# Fitting a nanobody to a cold-shock domain

How should a binder meet a surface that is both oily and charged? At this site on the target, a CSD (cold-shock domain)-containing protein, strands display phenylalanine rings beside loops rich in lysine. Covering nonpolar surface is generally favorable, whereas taking water from a polar group carries a cost unless a new partner replaces it.

Target sequence: MATGTMKKRVEGKDFRFITPDEGGNDLFSFKDAYPGETPEDKKKYMDDLNEGDKVSFDVEQSEKGPRAVDIKRAE

Starting nanobody: EVQLVESGGGVVQPGGSLRLSCVASRIDVRYRAMAWYRQTPGNQRDWLATIVLGIYIEYADSVKGRFTVSRDNAKNTVYLQMNSLRPEDTALYYCRDDNDDYWGQGTLVTVSS

Backbone model:
């Protein structure tokens, strides 16, 4: 489990970036990695986070690159 | 400081093709949401395409099927292949790093008979 802060919104997109507290490149996150019962709830959760808000997450590695998953607001 | 340098613009007849390039410095395009926009005089910049990681690619409806975004990670370069060009595609074309709002200076595309 890792922590970081939300980067600014990219308006109209289904993704956001996270600045990891431990450093390194920004981490990509798709809306489906956020909490919610429906895709719309997940998107709303993602969009409601403000730049600088603290989050916790896991990092999923793939041949296409790393991404944040299981994202939750943290303190 | 981050620089994005667009090139490949020019004058082309309707139905023609152009490939635009965006060479980045001091960022790694592999880990960024890289996008293409265009602007006509007196209007806001219109989003055209975004590429993130090797698998997330999205296009505006107005260019879907005609434009293709791609990248070459070894050259730190993003491309926009524009086919079936129309006079309404005439604009100044910009590359953008959406992570941090870096913009290039633009490259002009003119489509006219």
């Amino acid at each position: 489990m890792a922590t970081g802060t939300m980067k600014k919104r990219v308006e109209g997109k289904d993704f956001r970036f996270i600045t990891p507290d431990e450093g390194g490149n920004d981490l990509f996150s798709f809306k489906d990695a956020y909490p919610g019962e429906t895709p719309e709830d997940k998107k709303k959760y993602m969009d409601d986070l403000n730049e600088g808000d603290k989050v916790s997450f896991d990092v999923e590695q793939s041949e296409k690159g790393p991404r944040a998953v299981d994202i939750k607001r943290a303190e | 400081e981050v620089q994005l340098v667009e090139s490949g613009g020019g004058v082309v007849q309707p139905g023609g093709s152009l490939r635009l390039s965006c060479v980045a410095s001091r960022i790694d395009v592999r880990y960024r949401a890289m996008a293409w926009y265009r602007q006509t005089p007196g209007n806001q910049r219109d989003w055209l395409a975004t590429i993130v990681l090797g698998i997330y690619i999205e296009y505006a409806d107005s260019v879907k099927g005609r434009f293709t975004v791609s990248r070459d990670n070894a050259k730190n370069t993003v491309y926009l292949q524009m086919n079936s060009l129309r006079p309404e595609d005439t604009a100044l074309y910009y590359c953008r790093d959406d992570n941090d709002d870096y913009w290039g200076q633009g490259t002009l595309v003119t489509v006219s008979s």

All structures and binding effects described here are computed predictions, and none has been measured. Residues are numbered sequentially along each chain, not by an antibody scheme. Each candidate is made from the parent, meaning the best design so far, and compared with it.

## 1. Y56N

Tyr56, in the binder's CDR2, rests against target Phe15 and Phe30. What happens when asparagine replaces it?

The swap is predicted to be deleterious, and Tyr56 stays. No reliable pose emerges, so the new contacts are unknown. A small amide probably cannot cover the phenylalanines as an aromatic ring does.

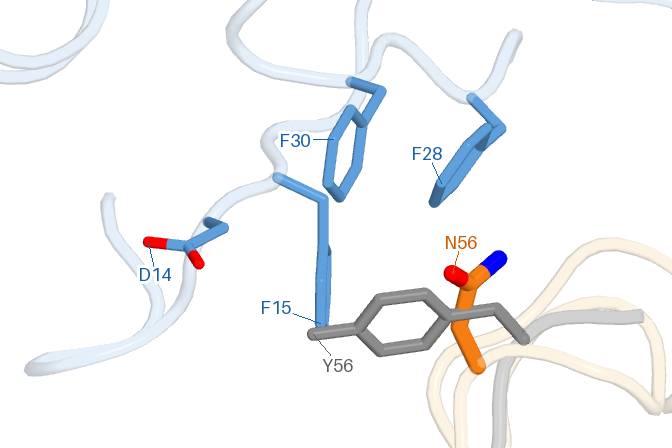
Y56N near target Asp14, Phe15, Phe28 and Phe30, with the old side chain gray, the new one orange and target residues blue. Throughout, dashed lines are the polar contacts of just the one model drawn; a bond that most other predictions lack is treated as absent in the text.

## 2. D98L

Asp98 in CDR3 lies against target Val10. How does leucine fare there?

Leucine is predicted to be beneficial, and D98L enters the parent. Leu98 still meets Val10, although framework Trp47 loses contact with target Lys13. The likely gain comes from giving valine a nonpolar neighbor instead of a carboxylate that prefers water.

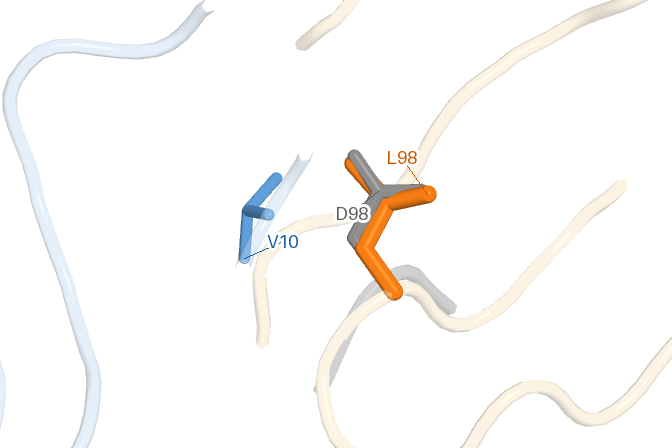
D98L beside target Val10.

## 3. Y31S

Tyr31 in CDR1 touches Asn25 in a target loop. What follows from shrinking it to serine?

This candidate is predicted to be deleterious and is set aside. Ser31 also reaches Asn25, so the contacts alone do not explain the result.

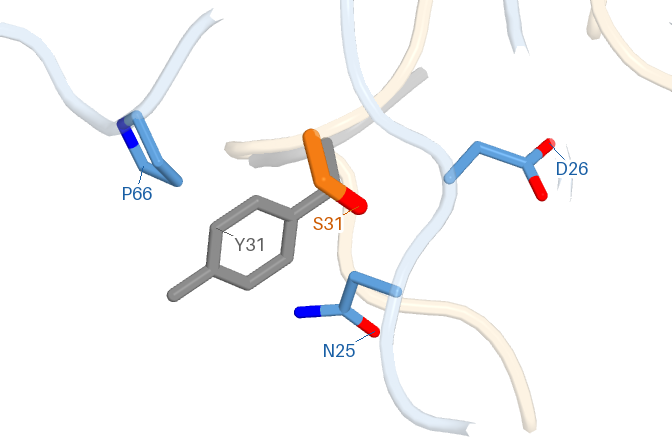
Y31S with target Asn25, Asp26 and Pro66.

## 4. G54A and I55L

In CDR2, Gly54 has no steady partner and Ile55 leans on target Lys64. What do alanine and leucine change?

Together they are predicted to be neutral, leaving the parent as it is. Both new residues touch Lys64. Leucine preserves isoleucine's nonpolar character and alanine's added contact may be worth little, though opposing effects could also cancel.

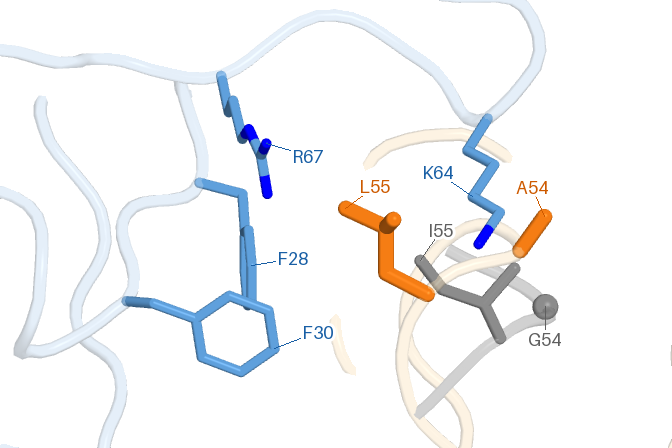
G54A and I55L with target Phe28, Phe30, Lys64 and Arg67.

## 5. A33G and L53Y

Ala33 in CDR1 contacts target Phe15 and Phe17, while Leu53 in CDR2 contacts target Phe28. What if the first becomes glycine and the second tyrosine?

The pair is predicted to be strongly beneficial, and both swaps are carried forward. Gly33 only grazes Phe17. Tyr53 hydrogen-bonds to the target backbone at Phe28 and Pro66 and lies against Gly65 and Pro66. Elsewhere, binder Gly54 gains a backbone-to-backbone hydrogen bond with target Lys64, binder Val52 trades target Phe15 for Phe17, and binder Trp47 regains target Lys13.

Tyrosine plausibly suits this spot because its ring can cover the loop while its hydroxyl reaches backbone groups. Removing the methyl at position 33 may let the surfaces settle differently, but this candidate cannot separate the two effects.

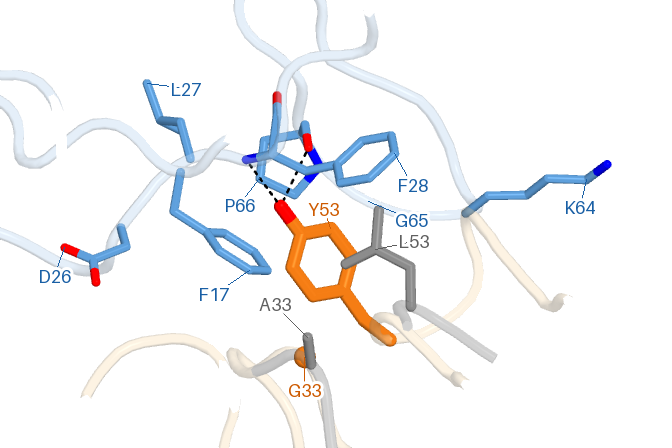
A33G and L53Y with target Phe17, Phe28, Lys64, Gly65 and Pro66.

## 6. G33F and G54Y

Binder Gly33 sits just within reach of target Phe17, and binder Gly54 bonds to the backbone of target Lys64. What is the effect of an aromatic ring at each?

The effect is predicted to be strongly deleterious, so both glycines remain. The complex cannot be modelled with confidence. Phe33 might crowd the target's rings, or Tyr54 might disturb a turn that relies on glycine's flexibility.

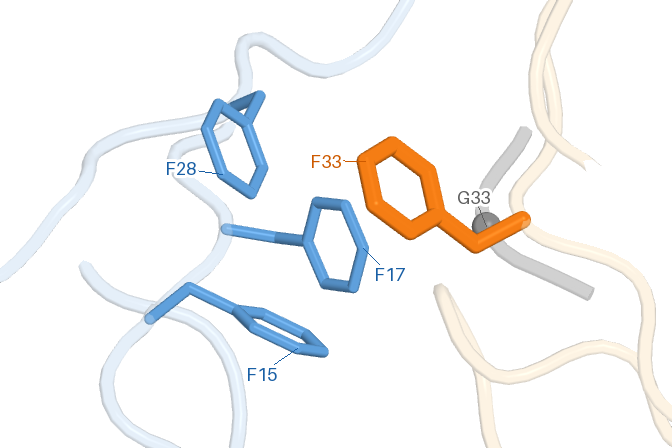
G33F with target Phe15, Phe17 and Phe28.

## 7. Y53Q

Binder Tyr53 bonds to the target backbone at Phe28 and Pro66 and covers Gly65 and Pro66. How does glutamine compare?

Glutamine is predicted to be deleterious and is not kept. It retains the bond to Pro66 but loses the bond to Phe28 and the packing against the loop. Binder Ile55 also loses its backbone bond to target Lys64 and its contact with target Arg67. A flexible amide seems to reproduce only part of tyrosine's role.

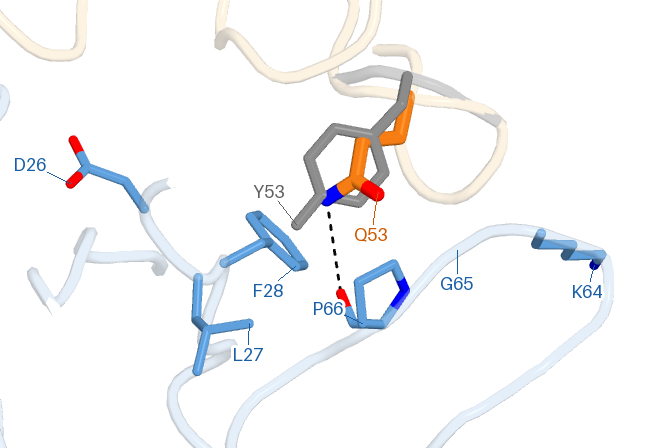
Y53Q with target Phe28, Lys64, Gly65 and Pro66.

## 8. I55A and N99Q

Binder Ile55 touches target Phe28, Lys64 and Arg67 and shares a backbone hydrogen bond with Lys64. Asn99 in CDR3 rests on target Phe17 and hydrogen-bonds to target Asp26. What comes of shortening the first and lengthening the second?

The combination is predicted to be strongly deleterious, and the parent stands. Ala55 has no lasting contact. Gln99 touches target Lys7 and Phe17 but lacks the Asp26 bond, while binder Asp101 gains packing against target Lys8. Lost nonpolar surface and a misplaced amide could both contribute.

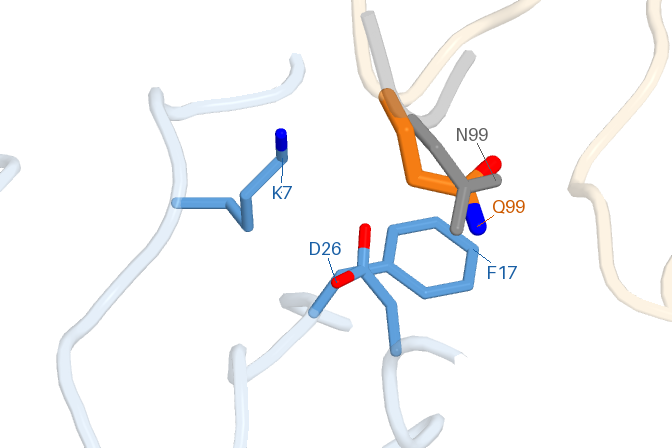
N99Q with target Lys7, Phe17 and Asp26.

## 9. Y56F and E58I

Binder Tyr56 now contacts target Phe15, Phe28 and Phe30, and Glu58, also in CDR2, brushes target Lys13. What happens when both become less polar?

This candidate is predicted to be strongly deleterious, and neither swap is retained. Phe56 meets the same rings, and Ile58 only skims Phe15. Binder Gly54 and Ile55 lose their backbone bonds to target Lys64, while binder Tyr53 leaves target Gly65 and gains a bond to the backbone of target Asp26. CDR2 appears to shift, but whether the missing hydroxyl or the replaced carboxylate is responsible remains open.

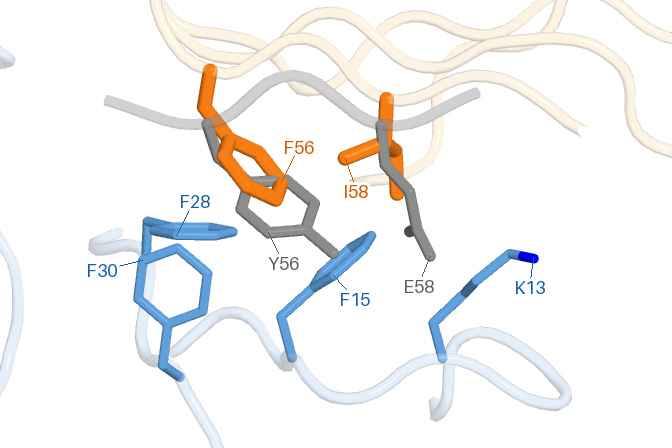
Y56F and E58I with target Lys13, Phe15, Phe28 and Phe30.

## 10. G33R and I55D

Binder Gly33 lightly touches target Phe17, and binder Ile55 lies against target Phe28, Lys64 and Arg67, with a backbone bond to Lys64. How do charged residues fare at these positions?

They are predicted to be strongly deleterious as a pair, and the parent is unchanged. There is no trustworthy pose to interpret. Arginine may be too bulky and polar beside Phe17, and aspartate, despite the positive charges nearby, would probably cover Phe28 poorly.

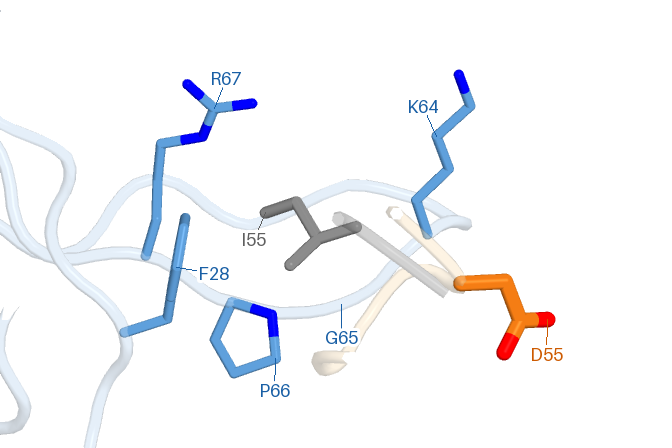
I55D laid onto the parent's pose, with target Phe28, Lys64 and Arg67.

## 11. Y53L

Binder Tyr53 spans the target backbone from Phe28 to Pro66 and lies over Gly65 and Pro66. What does restoring leucine do with Gly33 in place?

The reversal is predicted to be deleterious, so tyrosine stays. Leu53 touches only Gly65, and its side chain cannot hydrogen-bond. Binder Ile55 loses its bond to target Lys64 and its contact with target Arg67, though binder Asp101 gains packing against target Lys8. This isolates a contribution from Tyr53 to candidate 5, probably through its pairing of ring and hydroxyl.

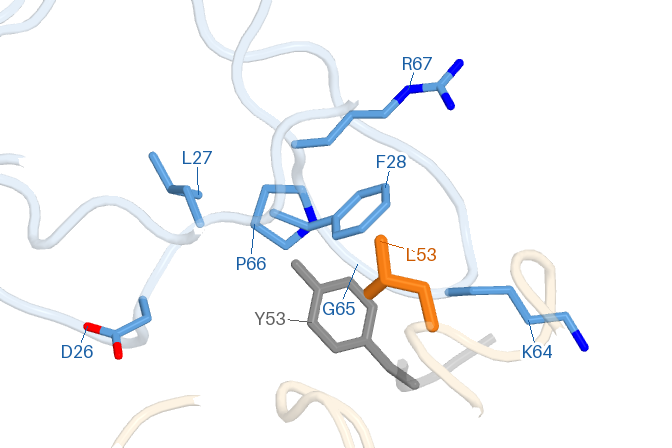
Y53L with target Phe28, Gly65, Pro66 and Arg67.

## 12. L98M

Binder Leu98 now sits against target Val10 and Phe15. What difference does methionine make?

Methionine is predicted to be deleterious, and the parent keeps leucine. Met98 has the same partners, so the contacts offer no explanation. Branched leucine may fit more closely, or the more flexible methionine may cost more to hold still.

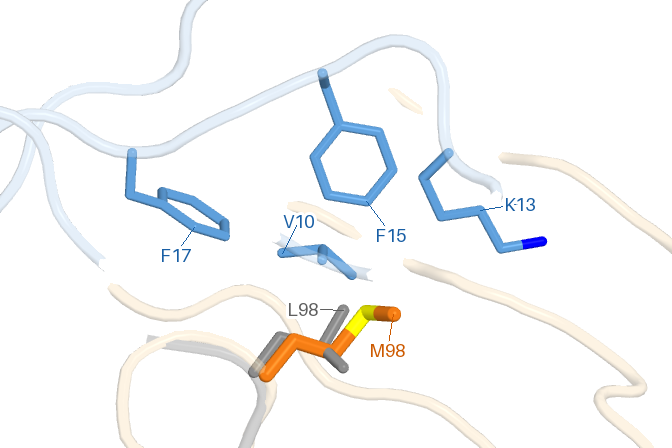
L98M with target Val10, Lys13, Phe15 and Phe17.

## 13. G54K and N99Q

Binder Gly54 bonds to the backbone of target Lys64, while binder Asn99 touches target Phe17 and bonds to Asp26. What results from lysine and glutamine here?

The result is predicted to be strongly deleterious, and both swaps are dropped. Lys54 keeps the backbone bond and adds packing against Lys64. Gln99 touches Phe17 and Asp26 without the hydrogen bond. Binder Tyr53 exchanges its bonds to the target backbone at Phe28 and Pro66 for a bond at Asp26, and leaves Gly65.

Lysine may displace CDR2, and glutamine may be too long to align with Asp26. Both candidates carrying N99Q lose that hydrogen bond, but neither tests the swap alone.

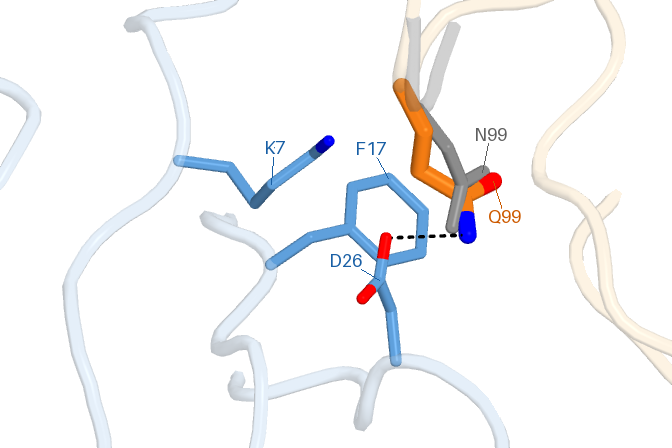
N99Q beside target Lys7, Phe17 and Asp26.

## 14. Y53S

Binder Tyr53 offers a ring to target Gly65 and Pro66 and hydrogen bonds to the backbone of target Phe28 and Pro66. What happens with serine, a much smaller hydroxyl-bearing residue?

Serine is predicted to be deleterious, leaving Tyr53 in place. Ser53 bonds to the backbone of target Lys64 instead, and binder Ile55 loses its own bond there. The hydroxyl apparently needs the ring's reach to find the original partners.

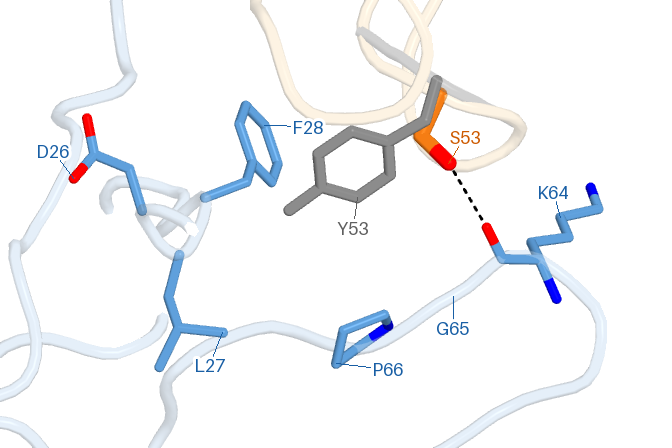
Y53S with target Phe28, Lys64, Gly65 and Pro66.

## 15. Y31S and D101L

Binder Tyr31 touches target Asn25, and Asp101 in CDR3 forms a salt bridge with target Lys8. What do serine and leucine do together?

These swaps are predicted to be beneficial, and both join the parent. Ser31 maintains contact with Asn25, and Leu101 lies against Lys8. An exposed salt bridge often yields little net energy, and lysine's methylene chain can be a good partner for leucine. Since Y31S alone is unfavorable in candidate 3, D101L is the likelier source of the gain, but the parent has changed since then, so this is not established.

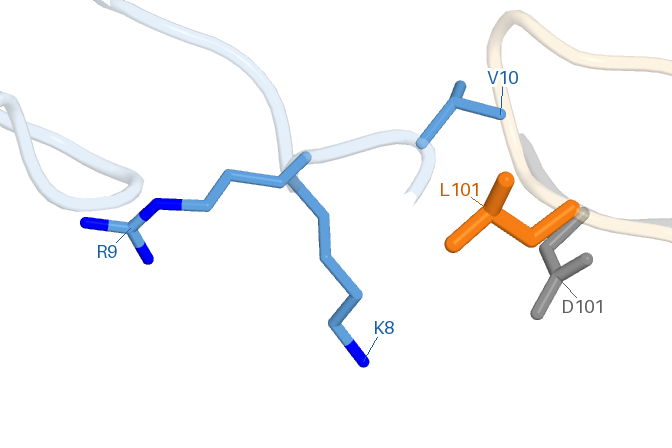
D101L with target Lys8, Arg9 and Val10.

## 16. N99R and L101D

Binder Asn99 rests on target Phe17, bonds to target Asp26 and now makes a backbone hydrogen bond to target Lys7. Binder Leu101 touches target Lys8. What if arginine and aspartate bring opposite charges to Asp26 and Lys8?

The change is predicted to be strongly deleterious and is not adopted. No dependable pose is found. Earlier parents accommodate Asp101, which casts suspicion on the long, positive Arg99 near Lys7, although the swaps are not separated.

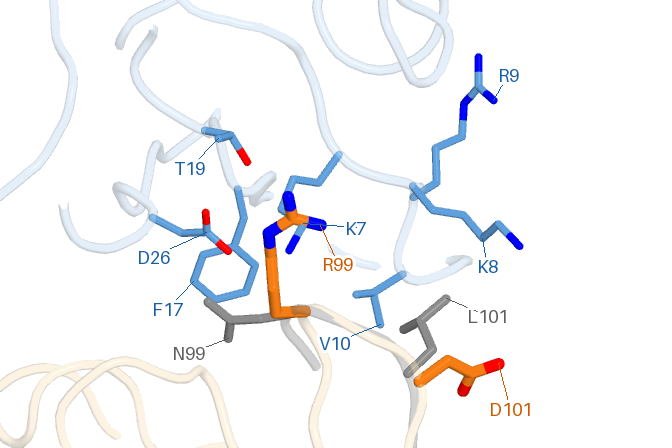
N99R and L101D laid onto the parent's pose, with target Lys7, Lys8, Phe17 and Asp26.

## 17. V52H

Val52 in CDR2 nestles against target Phe17 and Phe28. How does histidine's ring fare beside them?

Histidine is predicted to be strongly deleterious, so valine remains. His52 touches both phenylalanines, and binder Ile55 gains contact with target Lys64. However, binder Thr50 leaves target Phe15, and binder Tyr53 loses its bonds to the target backbone at Phe28 and Pro66. The larger, more polar side chain probably pushes its neighbors out of position.

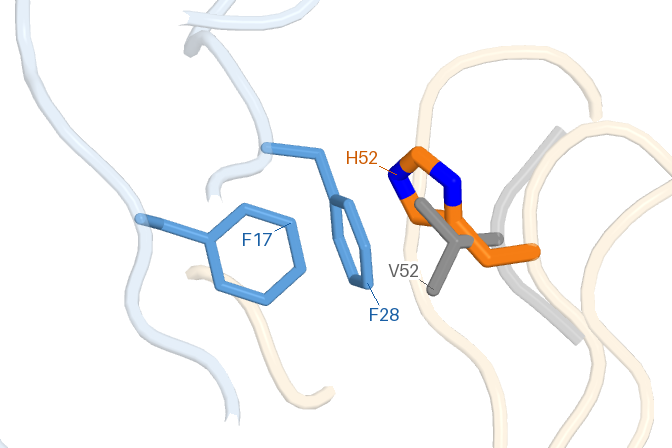
V52H with target Phe17 and Phe28.

## The resulting design

Candidate 15 is the best overall, carrying Y31S, A33G, L53Y, D98L and D101L. It is predicted to be a large improvement on the starting nanobody, and its interface is modelled with confidence.

Final sequence: EVQLVESGGGVVQPGGSLRLSCVASRIDVRSRGMAWYRQTPGNQRDWLATIVYGIYIEYADSVKGRFTVSRDNAKNTVYLQMNSLRPEDTALYYCRDLNDLYWGQGTLVTVSS

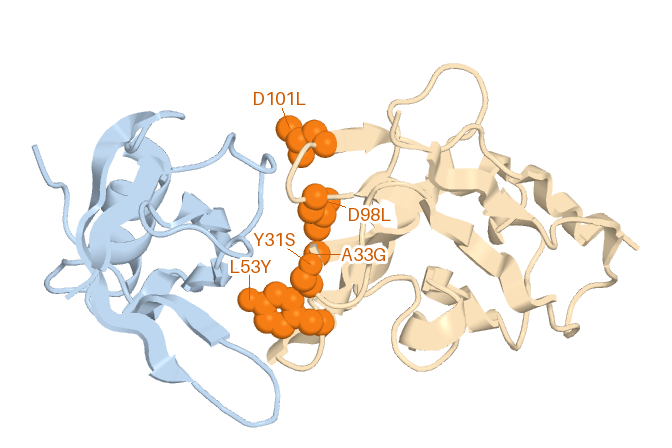
The final complex, with the target pale blue, the binder pale orange and side chains that differ from the start as orange spheres.

## What this target wants from a binder

The predictions favor a CDR2 that covers the target's phenylalanines with compact, nonpolar Val52 and aromatic Tyr56, supported by Thr50 and Ile55. At binder position 53 they prefer tyrosine to glutamine, leucine or serine, apparently because it both covers the target's Gly65 and Pro66 and hydrogen-bonds to the backbone.

In CDR3, they favor leucine at 98 against target Val10 and Phe15, over either aspartate or methionine. Paired swaps also suggest a short amide at 99 for target Asp26 and leucine at 101 beside target Lys8. Binder Asp100 makes a salt bridge with target Lys7, though its value is untested.

The predictions discourage histidine at binder position 52 and asparagine at 56. With less certainty about the individual swaps, they also discourage bulk at 33 and 54, a small or charged residue at 55, longer side chains at 99, and making 56 and 58 less polar together. A swap that keeps its own contacts can still be unfavorable, particularly when neighboring CDR2 residues lose their hydrogen bonds to the target backbone.